Side-chain changes in a nanobody designed against SdaR

The target is the sugar diacid utilization regulator SdaR from Enterobacterales, possibly a single domain of it: MIEVGSKVQPQRQIYYFREMAMLCLFRVLEDSYMVNFFINNVRQLLEHDSGEVLLDTLSSFIANNAEPGKTSLLLGIHRNTLTYRLQQIKKHIQLDPMVFTDLTQLAVSVHCYRRLNPRQSEWIDSLS

The starting nanobody is: EVQLVESGGGVVQPGGSLRLSCAASGFVDSKAILYWYRQAAGIERELIAAINGGRTTNYVDSVKGRFTISRDNSENTMYLQMNSLRAEDTGLYYCARRLKYYWTLDFRPVLIWGQGTLVTVSS

Residues are numbered sequentially along each chain, without an antibody numbering scheme. All structures and outcomes here are computed predictions that have not been tested experimentally.

The site is mostly helical. The nanobody's Ile33, Tyr35, Leu47, Asn52 and Asn58 meet a helix end and loop spanning target Ser72 to Ile77, combining leucine packing with hydrogen bonds to the target backbone. In CDR3, Arg98 forms a salt bridge with target Asp56, Trp103 rests against target Ser59 and Arg114, and Phe107 sits among target Ile62, Ala63, His111 and Trp123. Each mutant is compared with the parent sequence, meaning the best design up to that point.

The CDR3 combination L99N, W103Y, L105S and R108G is predicted to weaken binding. It shrinks Trp103 and removes the leucine that lies against target Trp123, while Leu99 and Arg108 have no lasting contacts to lose. The mutant cannot be placed reliably on the target, and the cost cannot be assigned to any one mutation.

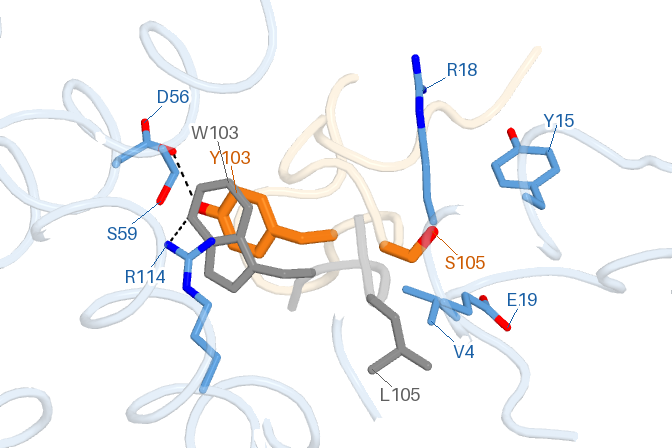
W103Y and L105S near target Asp56, Ser59 and Arg114, with old side chains gray, new ones orange and target residues blue. Each close-up shows one of several predicted models, with close polar atoms joined by dashes; the text goes by what most predictions agree on, which may be fewer bonds.

The CDR3 combination K100R, W103D, D106G and R108M is predicted to strengthen binding, and becomes the parent sequence. Asp103 gives up the tryptophan's contacts and binder Val110 leaves target Ile124, but the nanobody shifts and finds other partners. Arg100 makes a backbone hydrogen bond with target Glu122, Gly106 makes one to target Arg114, and Met108 covers target Ala63. The unmutated Tyr101 now meets target Ser121, and Tyr102 hydrogen bonds to target Asp56 and Arg114. The gain may come from reseating the loop as a whole.

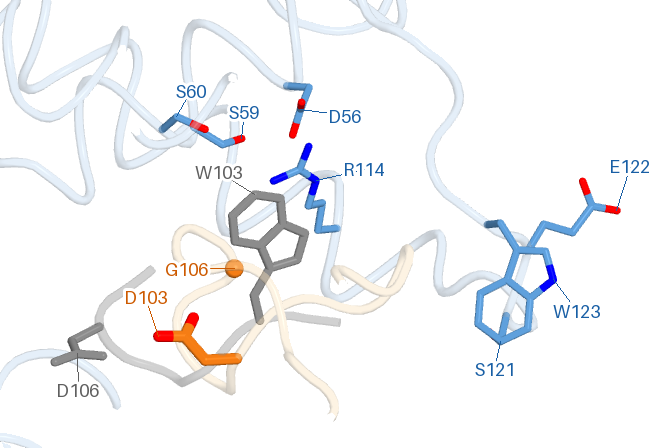
W103D and D106G with target Asp56, Ser59, Arg114 and Glu122.

L99I in CDR3 is strongly disfavored by the calculation. Leu99 only grazes target Trp123, so direct contacts do not explain why the mutant lacks a dependable binding mode. Isoleucine branches closer to the backbone, which might disturb the loop's shape.

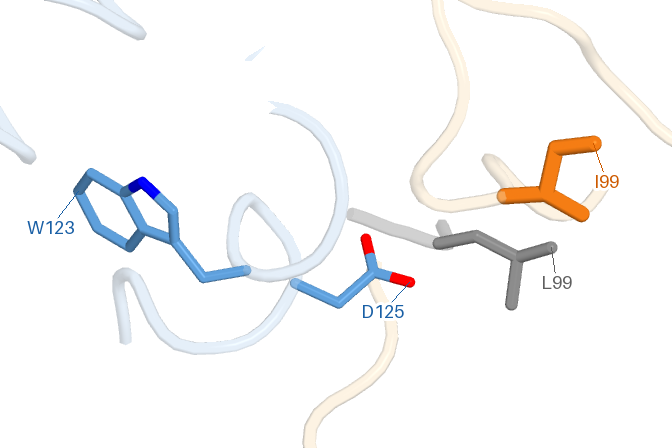
L99I beside target Trp123 and Asp125.

G54D in CDR2 is predicted to boost binding and is carried forward. The glycine just brushes target Ser126, and the aspartate has no persistent partner. Nearby, binder Asn52 gains a hydrogen bond to the backbone of target Leu75, suggesting an indirect benefit through the way CDR2 sits.

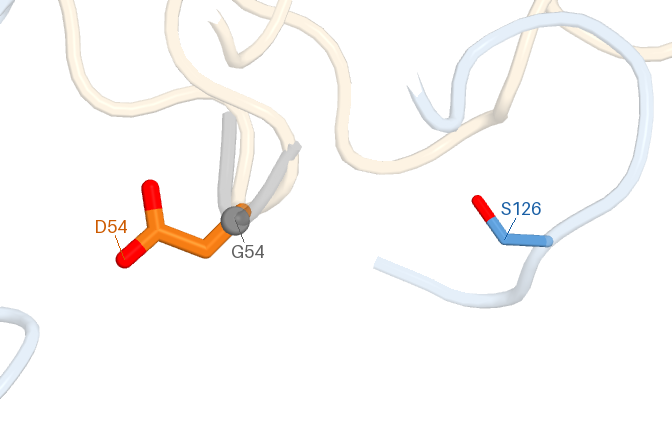
G54D shown with target Ser126.

With Y102R in CDR3, predicted binding falls sharply. The tyrosine lies against target Arg114 and hydrogen bonds to both it and target Asp56, whereas the arginine holds on to neither. The nanobody moves, bringing its Leu105 against target Glu19. A positive charge might suit the aspartate, but it is probably unwelcome beside Arg114.

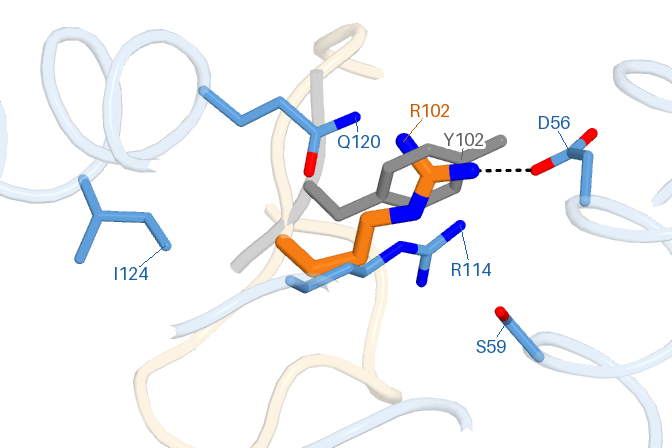
Y102R with target Asp56, Ser59 and Arg114.

Together, F27I, Y59F, R97S and Y102D are predicted to diminish binding greatly, and no convincing complex emerges. In the parent sequence, Phe27 has no regular target contact, while Tyr59 and Arg97 only skim target Leu73 and Trp123, respectively. Losing Tyr102 is the likeliest cause, although this mutant does not isolate it.

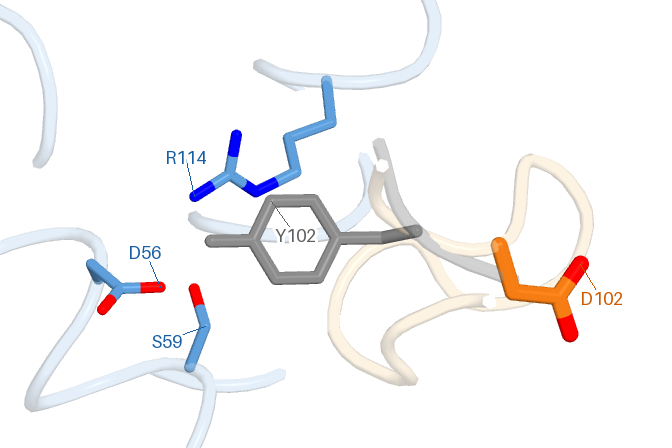
Y102D near target Asp56, Ser59 and Arg114.

The calculation heavily disfavors F107P in CDR3 and leaves the nanobody's placement uncertain. Phe107 in the parent sequence fills a largely nonpolar patch formed by target Ile62, Ala63, Ala107, Val110 and His111. Proline probably cannot reach across that surface, and it also constrains the backbone.

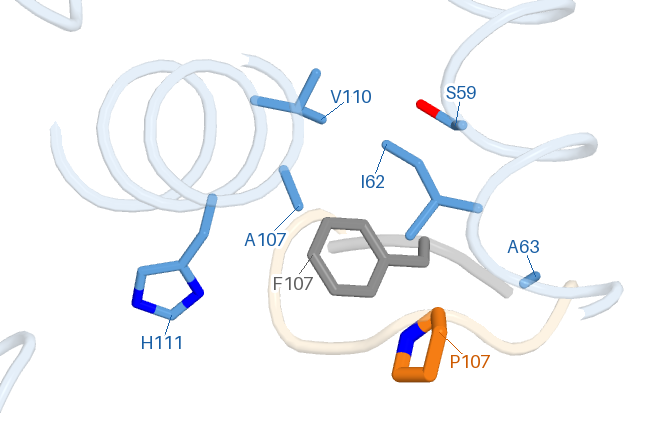
F107P laid onto the parent's pose, with target Ile62, Ala63, Ala107, Val110 and His111.

R98Y, near the base of CDR3, is predicted to weaken binding severely. It removes the salt bridge to target Asp56, and no trustworthy arrangement replaces the old one. A neutral ring appears to be a poor substitute for a long, positive side chain facing a carboxylate.

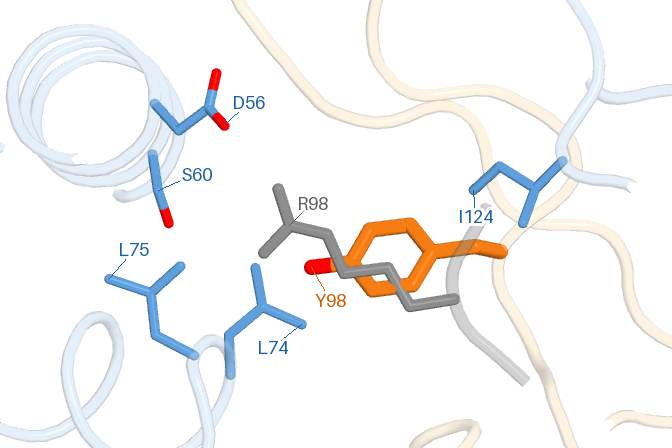
R98Y with target Asp56, Ser60, Leu74 and Leu75.

For Y102L, the prediction is much weaker binding, with no well-defined complex. Leucine is hydrophobic but has neither a hydroxyl for target Asp56 and Arg114 nor a flat ring to lay against the arginine. Since it is uncharged, charge alone is unlikely to explain the losses at this position.

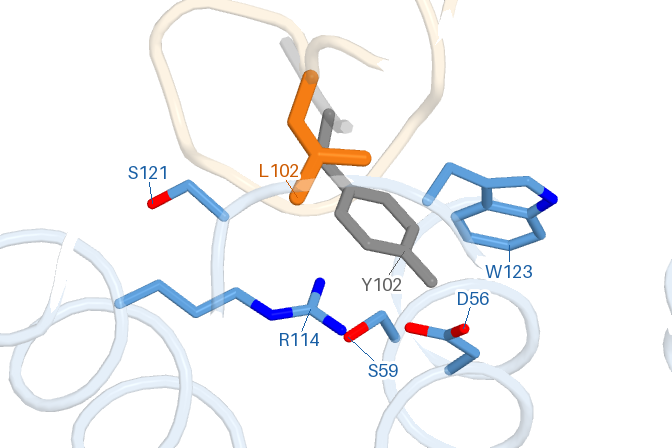
Y102L among target Asp56, Ser59, Arg114 and Trp123.

Y101I in CDR3 is disfavored by the calculation. Isoleucine keeps the contact with target Ser121 and adds one with target Ile2, but the nanobody shifts, bringing its Leu105 and Asp103 close to target Glu19. Repulsion between the acidic side chains may outweigh the added packing.

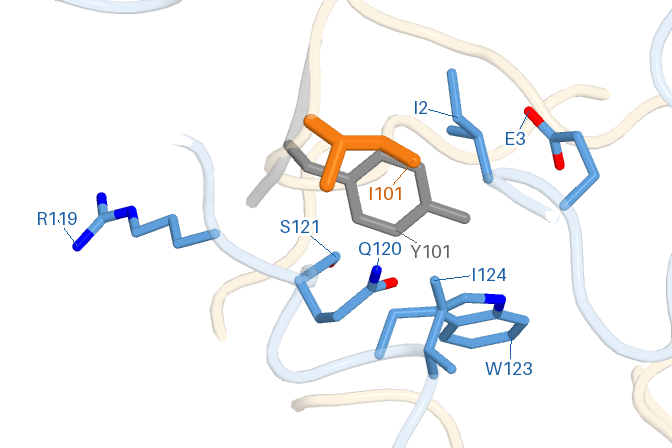
Y101I with target Ile2, Gln120 and Ser121.

Combining I33T, R100K, Y102F and F107L is predicted to diminish binding substantially, leaving the complex unresolved. In the parent sequence, Ile33 touches target Leu75, and Arg100 forms a salt bridge with target Glu122 while lying near target Arg119. The mutant alters both, deletes the hydroxyl of Tyr102 and puts a smaller side chain on the nonpolar patch. Each mutation looks modest, but all affect contact residues, and their shares cannot be separated.

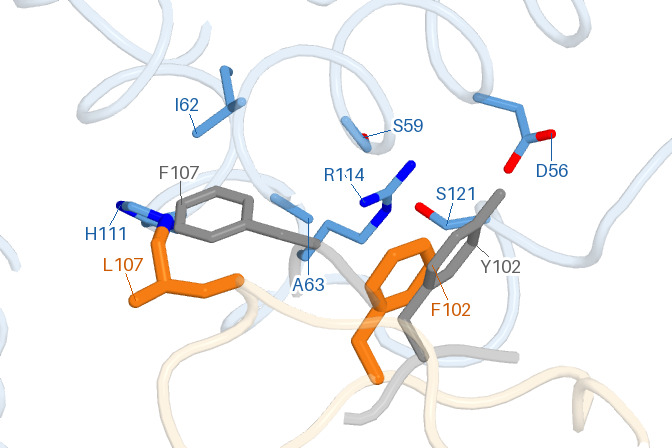
F107L and Y102F with target Asp56, Ile62, Ala63, His111 and Arg114.

The CDR3 set R100K, L105S, G106D and M108G is strongly disfavored by the calculation. Lys100 does not keep the salt bridge to target Glu122, Ser105 loses the leucine's packing with target Phe26 and its backbone bond to target His111, and Asp106 loses the backbone bond to target Arg114. Gly108 hardly reaches target Ala63. As the nanobody moves, its Asn52 and Tyr102 also lose hydrogen bonds to target Leu75 and Arg114, respectively, so the damage looks widely spread.

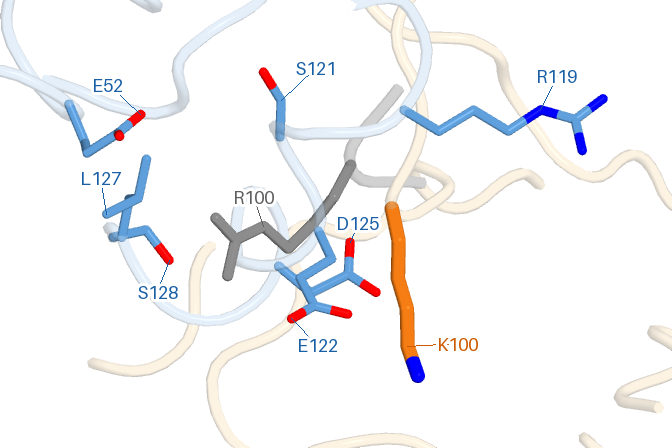
R100K near target Arg119, Glu122 and Asp125.

Y59T in CDR2 leaves predicted binding essentially unchanged, and the parent sequence stays. Tyrosine and threonine both make only glancing contact with target Leu73, as might be expected at the rim of an interface.

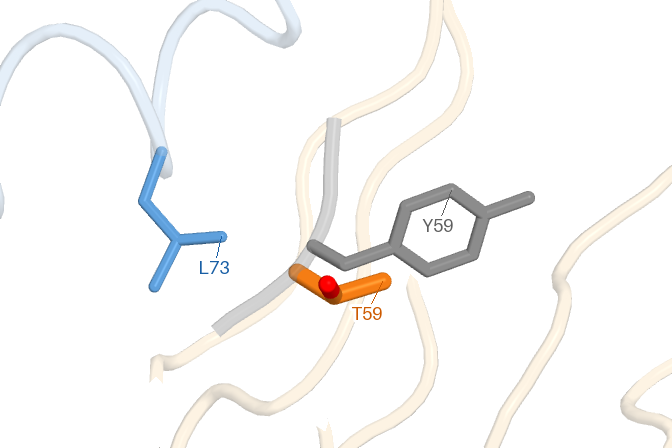
Y59T beside target Leu73.

The mutant with F27R, R97H, L105N and G106D comes out about even in the calculation and is not kept. Here Asp106 retains the backbone bond to target Arg114 and adds a hydrogen bond to target His111 and a salt bridge with target Arg115. Against that, Asn105 loses the leucine's contacts, Tyr102 loses its hydrogen bond to target Arg114, and Phe107 leaves target His111. Arg27 and His97 have no stable partners. The gains and losses plausibly cancel, and what Asp106 can do seems to depend on the mutations around it.

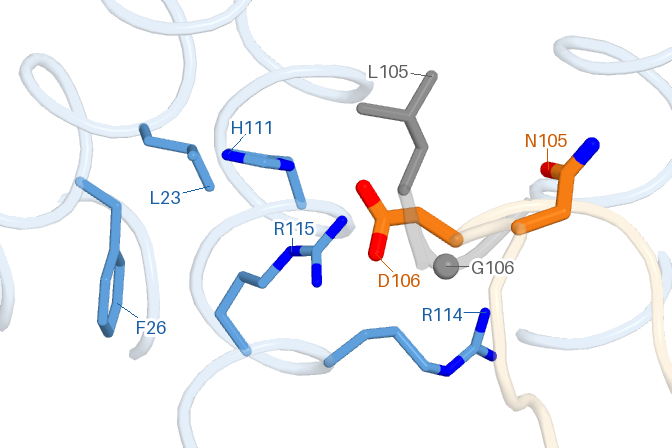
G106D and L105N with target Phe26, His111, Arg114 and Arg115.

F107W is predicted to weaken binding drastically, and the mutant has no reliable fit. Tryptophan is still aromatic, but it may be too bulky for the space between target Ile62, Ala63, Val110 and His111. Taken with the proline result, this suggests that the patch selects for shape as well as hydrophobicity.

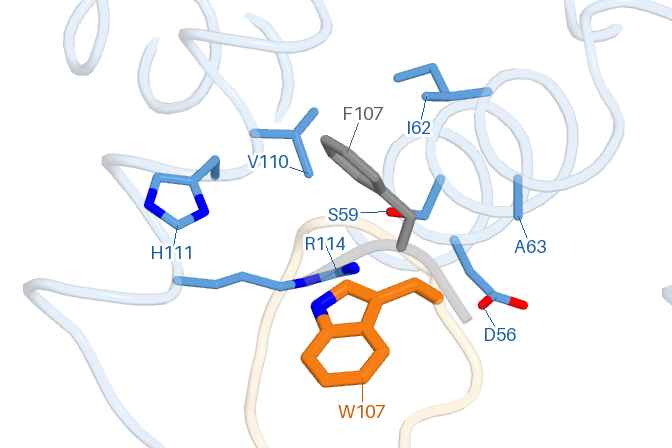
F107W laid onto the parent's pose, with target Ile62, Ala63, Val110 and His111.

Y101G is favored by the calculation and is kept. The tyrosine's packing with target Ser121 dwindles to a light touch and nothing new appears, so contacts do not explain the gain. Glycine may let the loop adopt a backbone shape that is harder for tyrosine or isoleucine to reach.

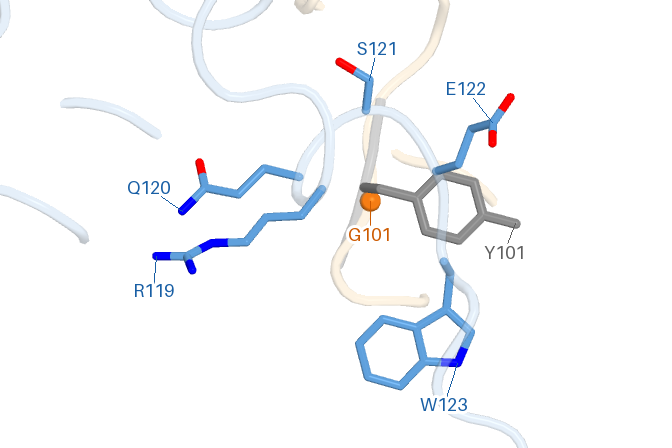
Y101G with target Gln120, Ser121 and Glu122.

The best design overall carries G54D, K100R, Y101G, W103D, D106G and R108M: EVQLVESGGGVVQPGGSLRLSCAASGFVDSKAILYWYRQAAGIERELIAAINGDRTTNYVDSVKGRFTISRDNSENTMYLQMNSLRAEDTGLYYCARRLRGYDTLGFMPVLIWGQGTLVTVSS

It is predicted to bind far better than the starting nanobody, with moderate confidence in the modelled interface.

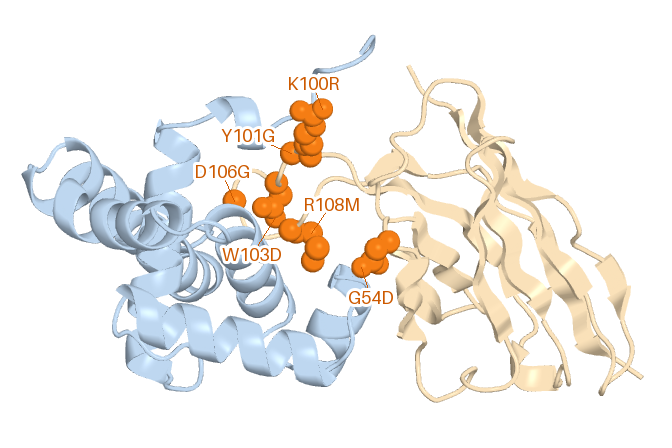
The whole final complex, with the target pale blue, the nanobody pale orange and side chains that differ from the start as orange spheres.

Against this target, the predictions favor a CDR3 built around Arg98, Tyr102 and Phe107. Position 98 supplies a positive charge for target Asp56. Position 102 supplies a hydroxyl for that same aspartate and a ring to lie against target Arg114. Position 107 needs a phenylalanine-sized group for the patch around target Ile62, Ala63 and Val110. In the best design these are supported by Arg100, now paired with target Asp125 and resting on target Trp123, by Met108 on target Ala63, and by backbone bonds from Leu105 and Gly106 to target His111 and Arg114.

The other part of the modelled interface uses nonpolar and aromatic side chains, Ile33, Tyr35, Leu47 and Pro109, to cover target Leu73 to Leu75, while Tyr35, Asn52 and Asn58 hydrogen bond to the target backbone. None of these is tested alone. The predictions also favor Asp54, Leu99 and Gly101 despite their minimal contact, so a residue that scarcely meets the target can still matter. They argue against isoleucine at 99 or 101, trading Arg98 for a neutral ring, replacing Tyr102 with a charged or aliphatic residue, and making the side chain at 107 either smaller or larger.